# Fitting a minibinder to ribosomal protein uL29

A phenylalanine offers its aromatic ring near one end of a helical site on the target, large ribosomal subunit protein uL29 from Gluconobacter oxydans. The rest of the site mixes aliphatic, polar and positively charged side chains.

Target sequence: MADTYKPADLRAKSEDELNALLLDLKREQINHRFSAATGQSENTSRVKVVRRAVARIKTLAHQSKNRAGAKTSAAKS

Starting minibinder, 75 residues: SREEERAEAYGRILEEEAEENDNEDVIELILSDGKKQMEIVYRKSPKVLRKLQRLYRRTERKLERVRRERERANQ

A model of the two together, with the target as the first chain:
């Protein structure tokens, strides 16, 4: 439960790690939204956790791309 | 009908997710889920299937734009 979704923990992750986590959370988020649209209420606490984490990752990925881009994308390729 | 409501809700969810995300991998995930859903409704509701196909095509166009923009930015 005290998981990898805290802002400090997310900042420590690489761009690749953030992208993989984003995909996992998006899968879960889409499944939750579809279940809610077709059934009873789901685990709303988890839904909020996932939504918050996705928003944080998108923000961090944007900032990380600006910093890491100079190191990882050498202009020779 | 209930099947139409489900498929319309699914299509709206996919469209919103595709609009909110510019990440190629996320958009590809959305397309994969949309394709699975279309196969589920394939023979149950032709009207809903056509609607899903329209939304799927729109999302494919976005993926192509995002991919092209990324290629230009990297080169």
């Amino acid at each position: 439960m005290a998981d990898t979704y805290k802002p400090a923990d997310l900042r420590a992750k690489s761009e690749d790690e953030l992208n993989a986590l984003l995909l996992d959370l998006k899968r879960e988020q889409i499944n939750h939204r579809f279940s809610a649209a077709t059934g009873q209420s789901e685990n709303t606490s988890r839904v909020k956790v996932v939504r918050r984490a996705v928003a944080r990752i998108k923000t961090l990925a944007h900032q990380s791309k600006n910093r890491a881009g100079a190191k990882t994308s050498a202009a020779k390729s | 009908s209930r099947e139409e409501e489900r498929a319309e809700a699914y299509g709206r969810i996919l469209e919103e997710e595709a609009e909110e995300n510019d990440n190629e991998d996320v958009i590809e995930l959305i397309l994969s889920d949309g394709k699975k859903q279309m196969e589920i409704v394939y023979r149950k509701s032709p009207k809903v299937l056509r609607k899903l196909q329209r939304l799927y095509r729109r999302t494919e166009r976005k993926l192509e734009r995002v991919r092209r923009e990324r290629e230009r930015a990297n080169q």

Every structure here is computed, and each gain or loss reflects a prediction about the interface, not a measured affinity.

The binder's first helix lies against target Ile30, Arg33, Phe34 and Thr38, while its loop and second helix meet the stretch from target Asn19 to Arg27. Each variant is made from the best design so far, called the template. All swaps are in the binder.

## 1. What does Gln37Tyr do in the second helix?

The prediction is essentially unchanged. Glutamine has no steady partner, and tyrosine only grazes target Phe34, probably too lightly for the rings to contribute much. The starting design remains the template.

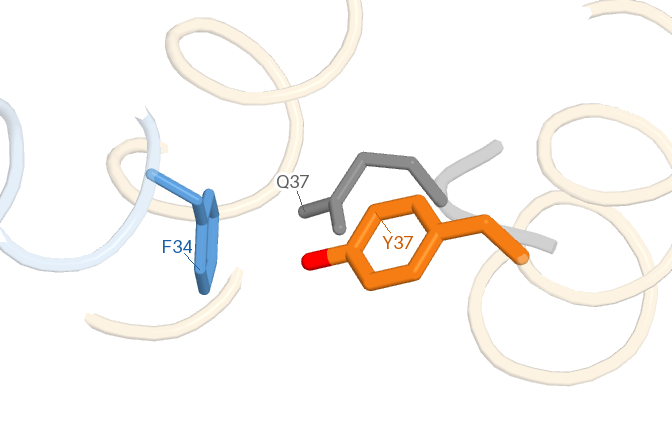
Gln37Tyr beside target Phe34, with the old side chain in gray, the new one in orange and the target in blue. Throughout, dashed lines are the polar contacts of just the one model drawn; the text counts only contacts that most of the models share.

## 2. How do Arg6Thr, Ile13Arg and Val26Trp fare together?

They bring a large predicted loss. In the template, binder Arg6 rests on target Thr38, Ile13 on target Arg33 and Phe34, and Val26 among target Leu22, Leu23 and Lys26. The variant cannot be placed reliably. Charge repulsion at position 13 or crowding at 26 could be responsible, but the swaps are not separated.

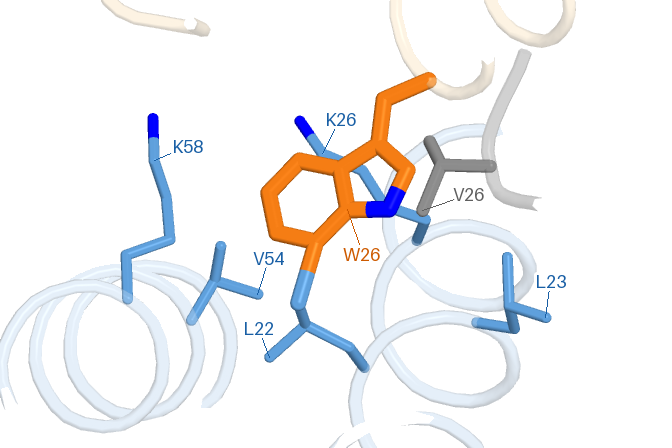
Val26Trp with target Leu22, Leu23, Lys26, Val54 and Lys58.

## 3. What follows from Asn74Asp in the third helix?

Neither a gain nor a loss is predicted. This position, near the binder's end, makes no lasting target contact as an amide or an acid, and the swap is not kept.

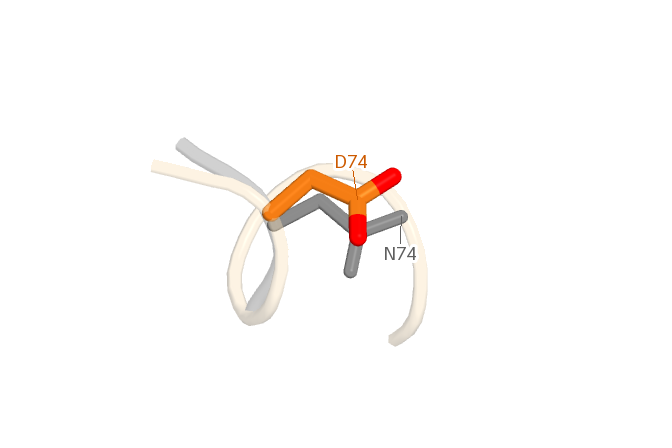
Asn74Asp, with no target residue near enough to draw.

## 4. What happens with Glu17Asp, Asp25Glu and Val26Lys?

The predicted loss is large. Binder Glu17 ordinarily forms salt bridges with target Lys26 and Arg33, while binder Asp25 hydrogen-bonds to target Asn19 and leans on Leu23. No dependable arrangement emerges after the swaps. A shorter acid at 17 may fall short of its partners, and lysine at 26 would bring charge against the target's leucines.

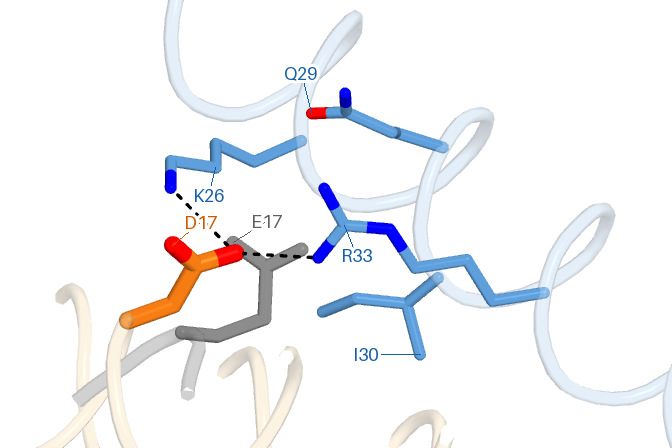
Glu17Asp with target Lys26, Gln29, Ile30 and Arg33.

## 5. Where do Arg6Thr, Asn23Tyr and Asp25Trp lead?

They lead to a large predicted loss, with the binder's position left uncertain. Binder Asn23, in the loop, and Asp25, early in the second helix, both hydrogen-bond to target Asn19 in the template. Bulky rings may fit that corner poorly, though the swap at 6 could also contribute.

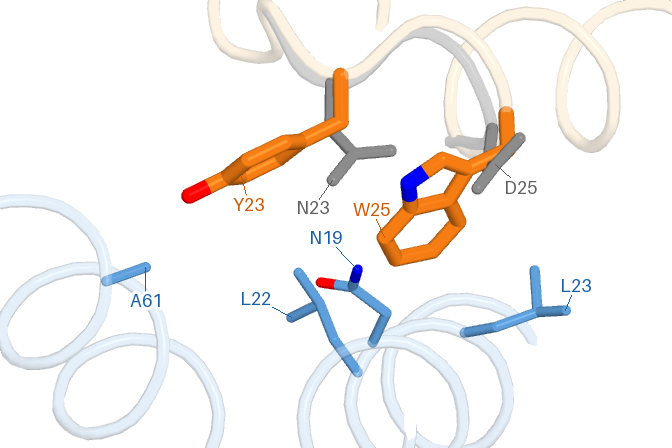
Asp25Trp and Asn23Tyr with target Asn19, Leu22, Leu23 and Ala61.

## 6. What does Leu29Val change in the second helix?

This single swap causes a large predicted loss. Binder Leu29 lies against target Lys26 and Arg27, whose charged tips sit on hydrocarbon stems. With valine, no convincing complex forms in the model. Valine is shorter and branches next to the backbone, so it may both lack the reach and suit the helix less well.

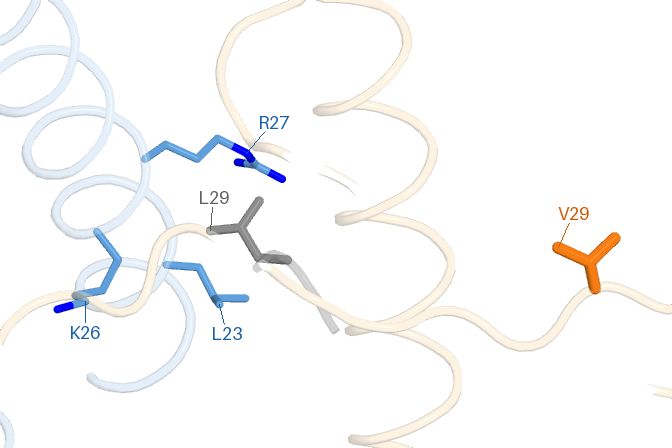
Leu29Val laid onto the template's pose, with target Leu23, Lys26 and Arg27.

## 7. How does the first helix take Ile13Glu?

A loss is predicted. Binder Ile13 nestles against target Arg33 and Phe34. Glutamate could in principle pair with that arginine, but the variant finds no well-defined placement. The likely lesson is that this spot beside the ring calls for a nonpolar surface.

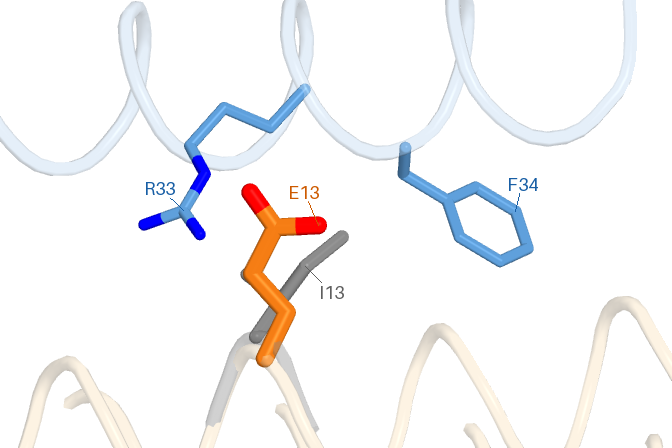
Ile13Glu overlaid on the template's pose, with target Arg33 and Phe34.

## 8. And what of Val26Asp in the second helix?

Here the prediction shows a large loss. Valine sits among target Leu22, Leu23 and Lys26, whereas aspartate leaves the docking unresolved. Taking water away from a carboxylate beside leucines probably costs more than a nearby lysine can repay.

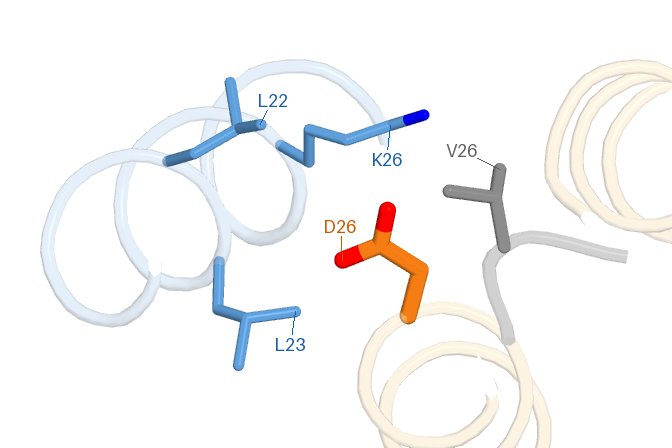
Val26Asp with target Leu22, Leu23 and Lys26.

## 9. What comes of Glu16Arg, Glu17Asp and Asn21Ser?

The result is a predicted loss. In the template, binder Glu16 and Glu17 both pair with target Arg33, and the loop's Asn21 hydrogen-bonds to target Lys58. The variant's contacts are too uncertain to read. Reversing one charge while shortening the other side chains plausibly disrupts this polar network.

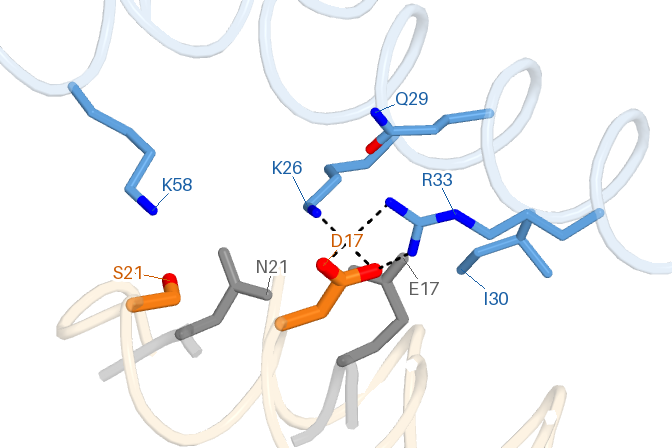
Glu17Asp and Asn21Ser with target Lys26, Gln29, Ile30, Arg33 and Lys58.

## 10. How about Glu16Arg, Glu17Ser and Ile30Glu?

Together they produce a large predicted loss and no trustworthy fit. The binder gives up its acids at 16 and 17, and the new arginine may repel target Arg33. The binder's own Ile30 only brushes target Ile30 in the template, and the effect of charging it cannot be separated out.

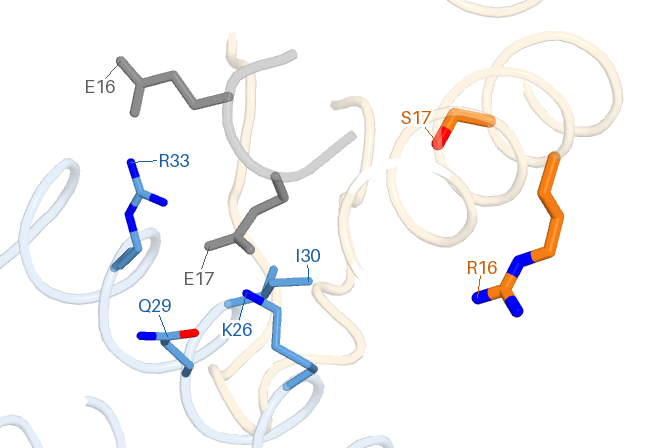
Glu17Ser and Glu16Arg laid onto the template's pose, with target Lys26, Gln29, Ile30 and Arg33.

## 11. What is the effect of Arg6Lys, Glu19Asp and Asp25Phe?

It is a large predicted loss, and the binder has no clear seat. The first two swaps preserve charge, and binder Glu19 has no steady target contact to lose. Suspicion falls on the ring replacing binder Asp25 beside target Asn19 and Leu23, although aspartate at 19 could also weaken the first helix.

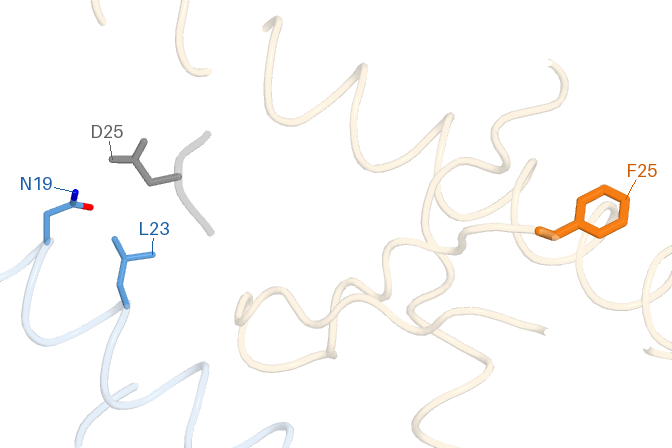
Asp25Phe superposed on the template's pose, with target Asn19 and Leu23.

## 12. Which way do Tyr10Lys, Ile13Val and Glu39Arg move the prediction?

They move it to a large predicted loss. Binder Tyr10 and Ile13 both cover target Phe34 in the template, while binder Glu39 has no regular partner. The variant's placement is unreliable. Lysine may be a poor neighbor for the ring, but this combination cannot single it out.

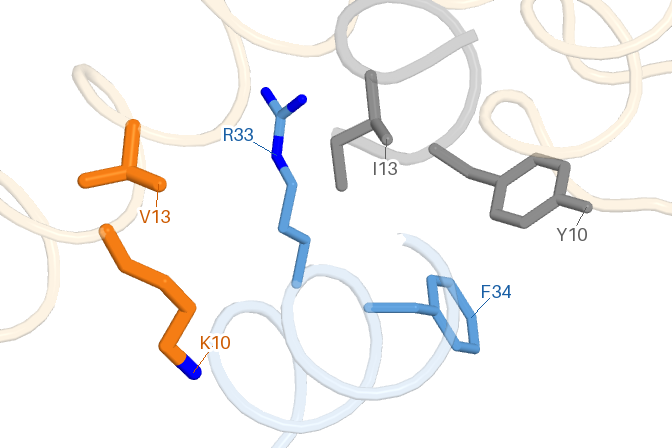
Ile13Val and Tyr10Lys laid onto the template's pose, with target Arg33 and Phe34.

## 13. What does Asp33Met do in the second helix?

It gives a predicted gain and becomes the template. Aspartate scarcely reaches target Ile30, whereas methionine settles against it. A flexible, nonpolar chain probably suits that isoleucine better than a short acid does. The gain belongs to this swap alone, and comes even though binder Leu29 loses its contact with target Lys26.

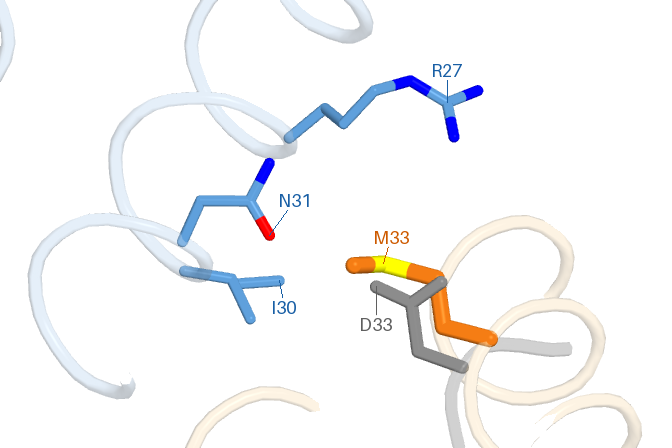
Asp33Met with target Arg27, Ile30 and Asn31.

## 14. How do Arg6Asp, Ile13Val and Gly34Ile fare?

A gain is predicted, and all three join the template. Binder Asp6 still meets target Thr38, and Val13 still meets target Arg33 and Phe34, so valine is acceptable here despite its presence in variant 12. Binder Ile34, like the glycine before it, has no steady target contact, though it may stiffen the second helix.

The neighbors also shift. Binder Tyr10 now reaches target Thr38, binder Leu14 moves from target Ile30 to Phe34, and binder Glu17 adds packing against target Arg33, while binder Val26 lets go of target Leu23. This reseating may explain the gain, but no one swap can claim it.

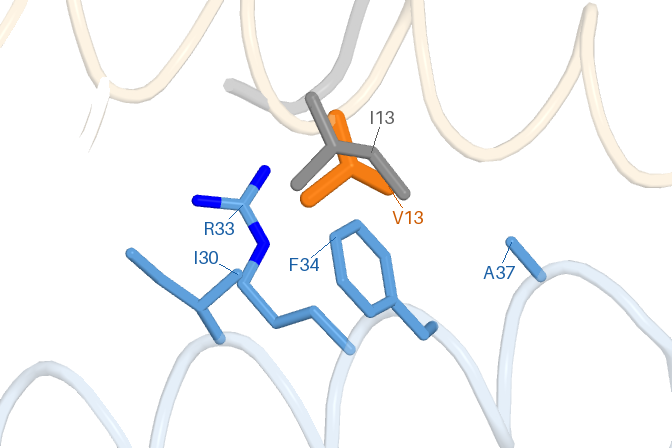
Ile13Val with target Ile30, Arg33, Phe34 and Ala37.

## 15. What happens with Leu14Phe, Glu17Tyr and Asp25Val?

The outcome is a large predicted loss, with no settled binding geometry. Tyrosine cannot replace the salt bridges from binder Glu17 to target Lys26 and Arg33, which is one plausible cause. The ring at 14 might also crowd target Phe34, and valine at 25 has no side-chain hydrogen bond to offer target Asn19.

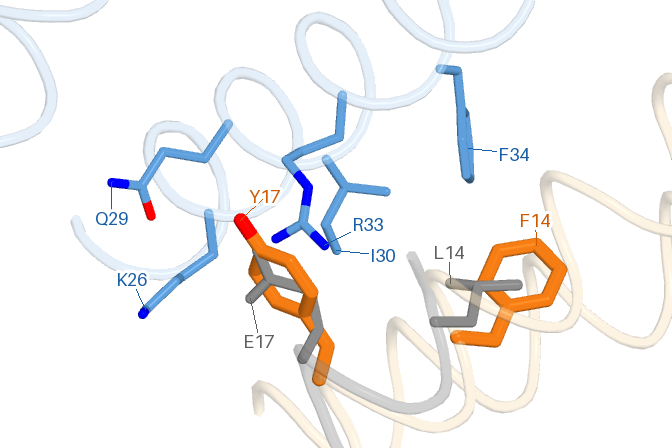
Glu17Tyr and Leu14Phe with target Lys26, Gln29, Ile30, Arg33 and Phe34.

## 16. Where do Tyr10Ile, Asn21Glu and Asp25Leu lead?

They yield a predicted gain and are carried forward. Binder Ile10 keeps tyrosine's contacts with target Phe34 and Thr38. In the loop, Glu21 turns a hydrogen bond with target Lys58 into salt bridges with target Lys26 and Lys58. Binder Leu25 lies against target Asn19 and Leu23 without aspartate's hydrogen bond.

Binder Glu20 also loses its salt bridge to target Arg33, and binder Asn23 its hydrogen bond to target Asn19. The new charge pairing and nonpolar packing presumably outweigh these costs, in unknown proportions.

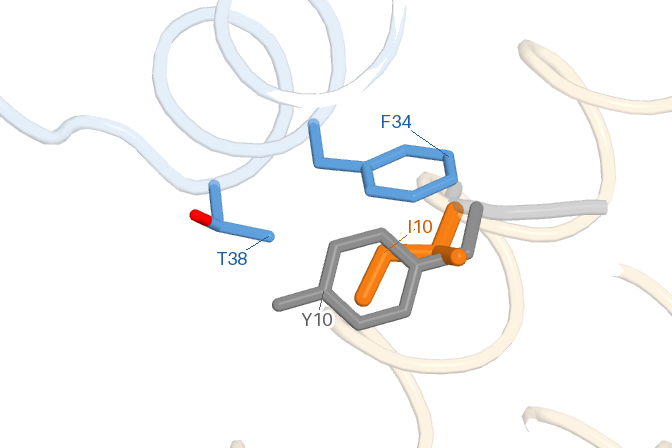
Tyr10Ile with target Phe34 and Thr38.

## 17. What does Glu21Gln change in the loop?

It brings a predicted loss, so glutamate stays. Glutamine is nearly the same size but neutral, and a hydrogen bond to target Lys58 replaces the salt bridges to target Lys26 and Lys58. This close comparison suggests that the negative charge itself matters.

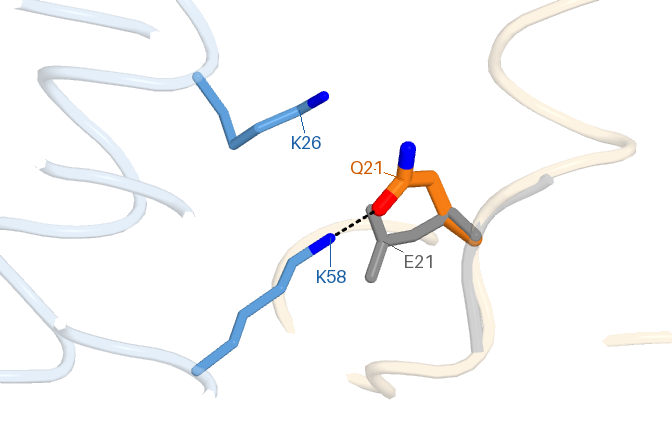
Glu21Gln with target Lys26 and Lys58.

## What does this target want from a binder?

The best design is variant 16, with a confidently modelled interface and a large predicted gain over the start. It carries Arg6Asp, Tyr10Ile, Ile13Val, Asn21Glu, Asp25Leu, Asp33Met and Gly34Ile.

Final sequence: SREEEDAEAIGRVLEEEAEEEDNELVIELILSMIKKQMEIVYRKSPKVLRKLQRLYRRTERKLERVRRERERANQ

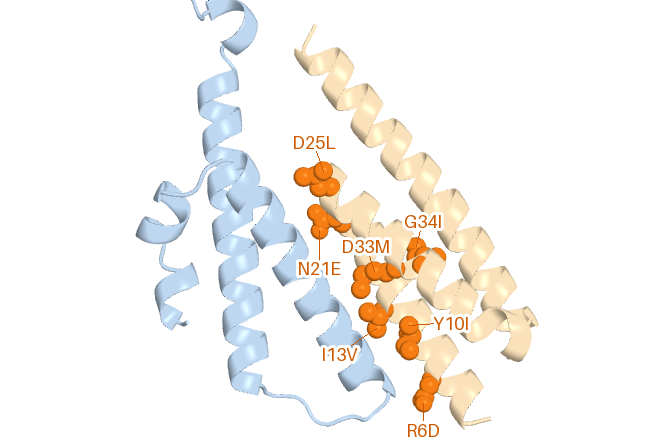
The final complex, with the target in pale blue, the binder in pale orange and side chains that differ from the start as orange spheres.

The predictions favor a nonpolar face spread over two helices. On the first, binder Ile10, Val13 and Leu14 gather around target Phe34, while binder Ala9 and Asp6 meet target Ala37 and Thr38, respectively. On the second, binder Leu25, Val26 and Leu29 together cover target Leu22, Leu23, Lys26 and Arg27, and binder Met33 reaches target Ile30.

They also favor long acidic side chains beside that face: binder Glu16, Glu17 and Glu21 pair with the positive patch of target Arg33, Lys26 and Lys58. The evidence is cleanest at 21, since 16 and 17 change only alongside other positions.

The predictions argue against charge at binder positions 13 and 26, shortening Leu29 to valine, and neutralizing Glu21. More tentatively, they discourage replacing Glu16 or Glu17, or putting an aromatic ring at 25.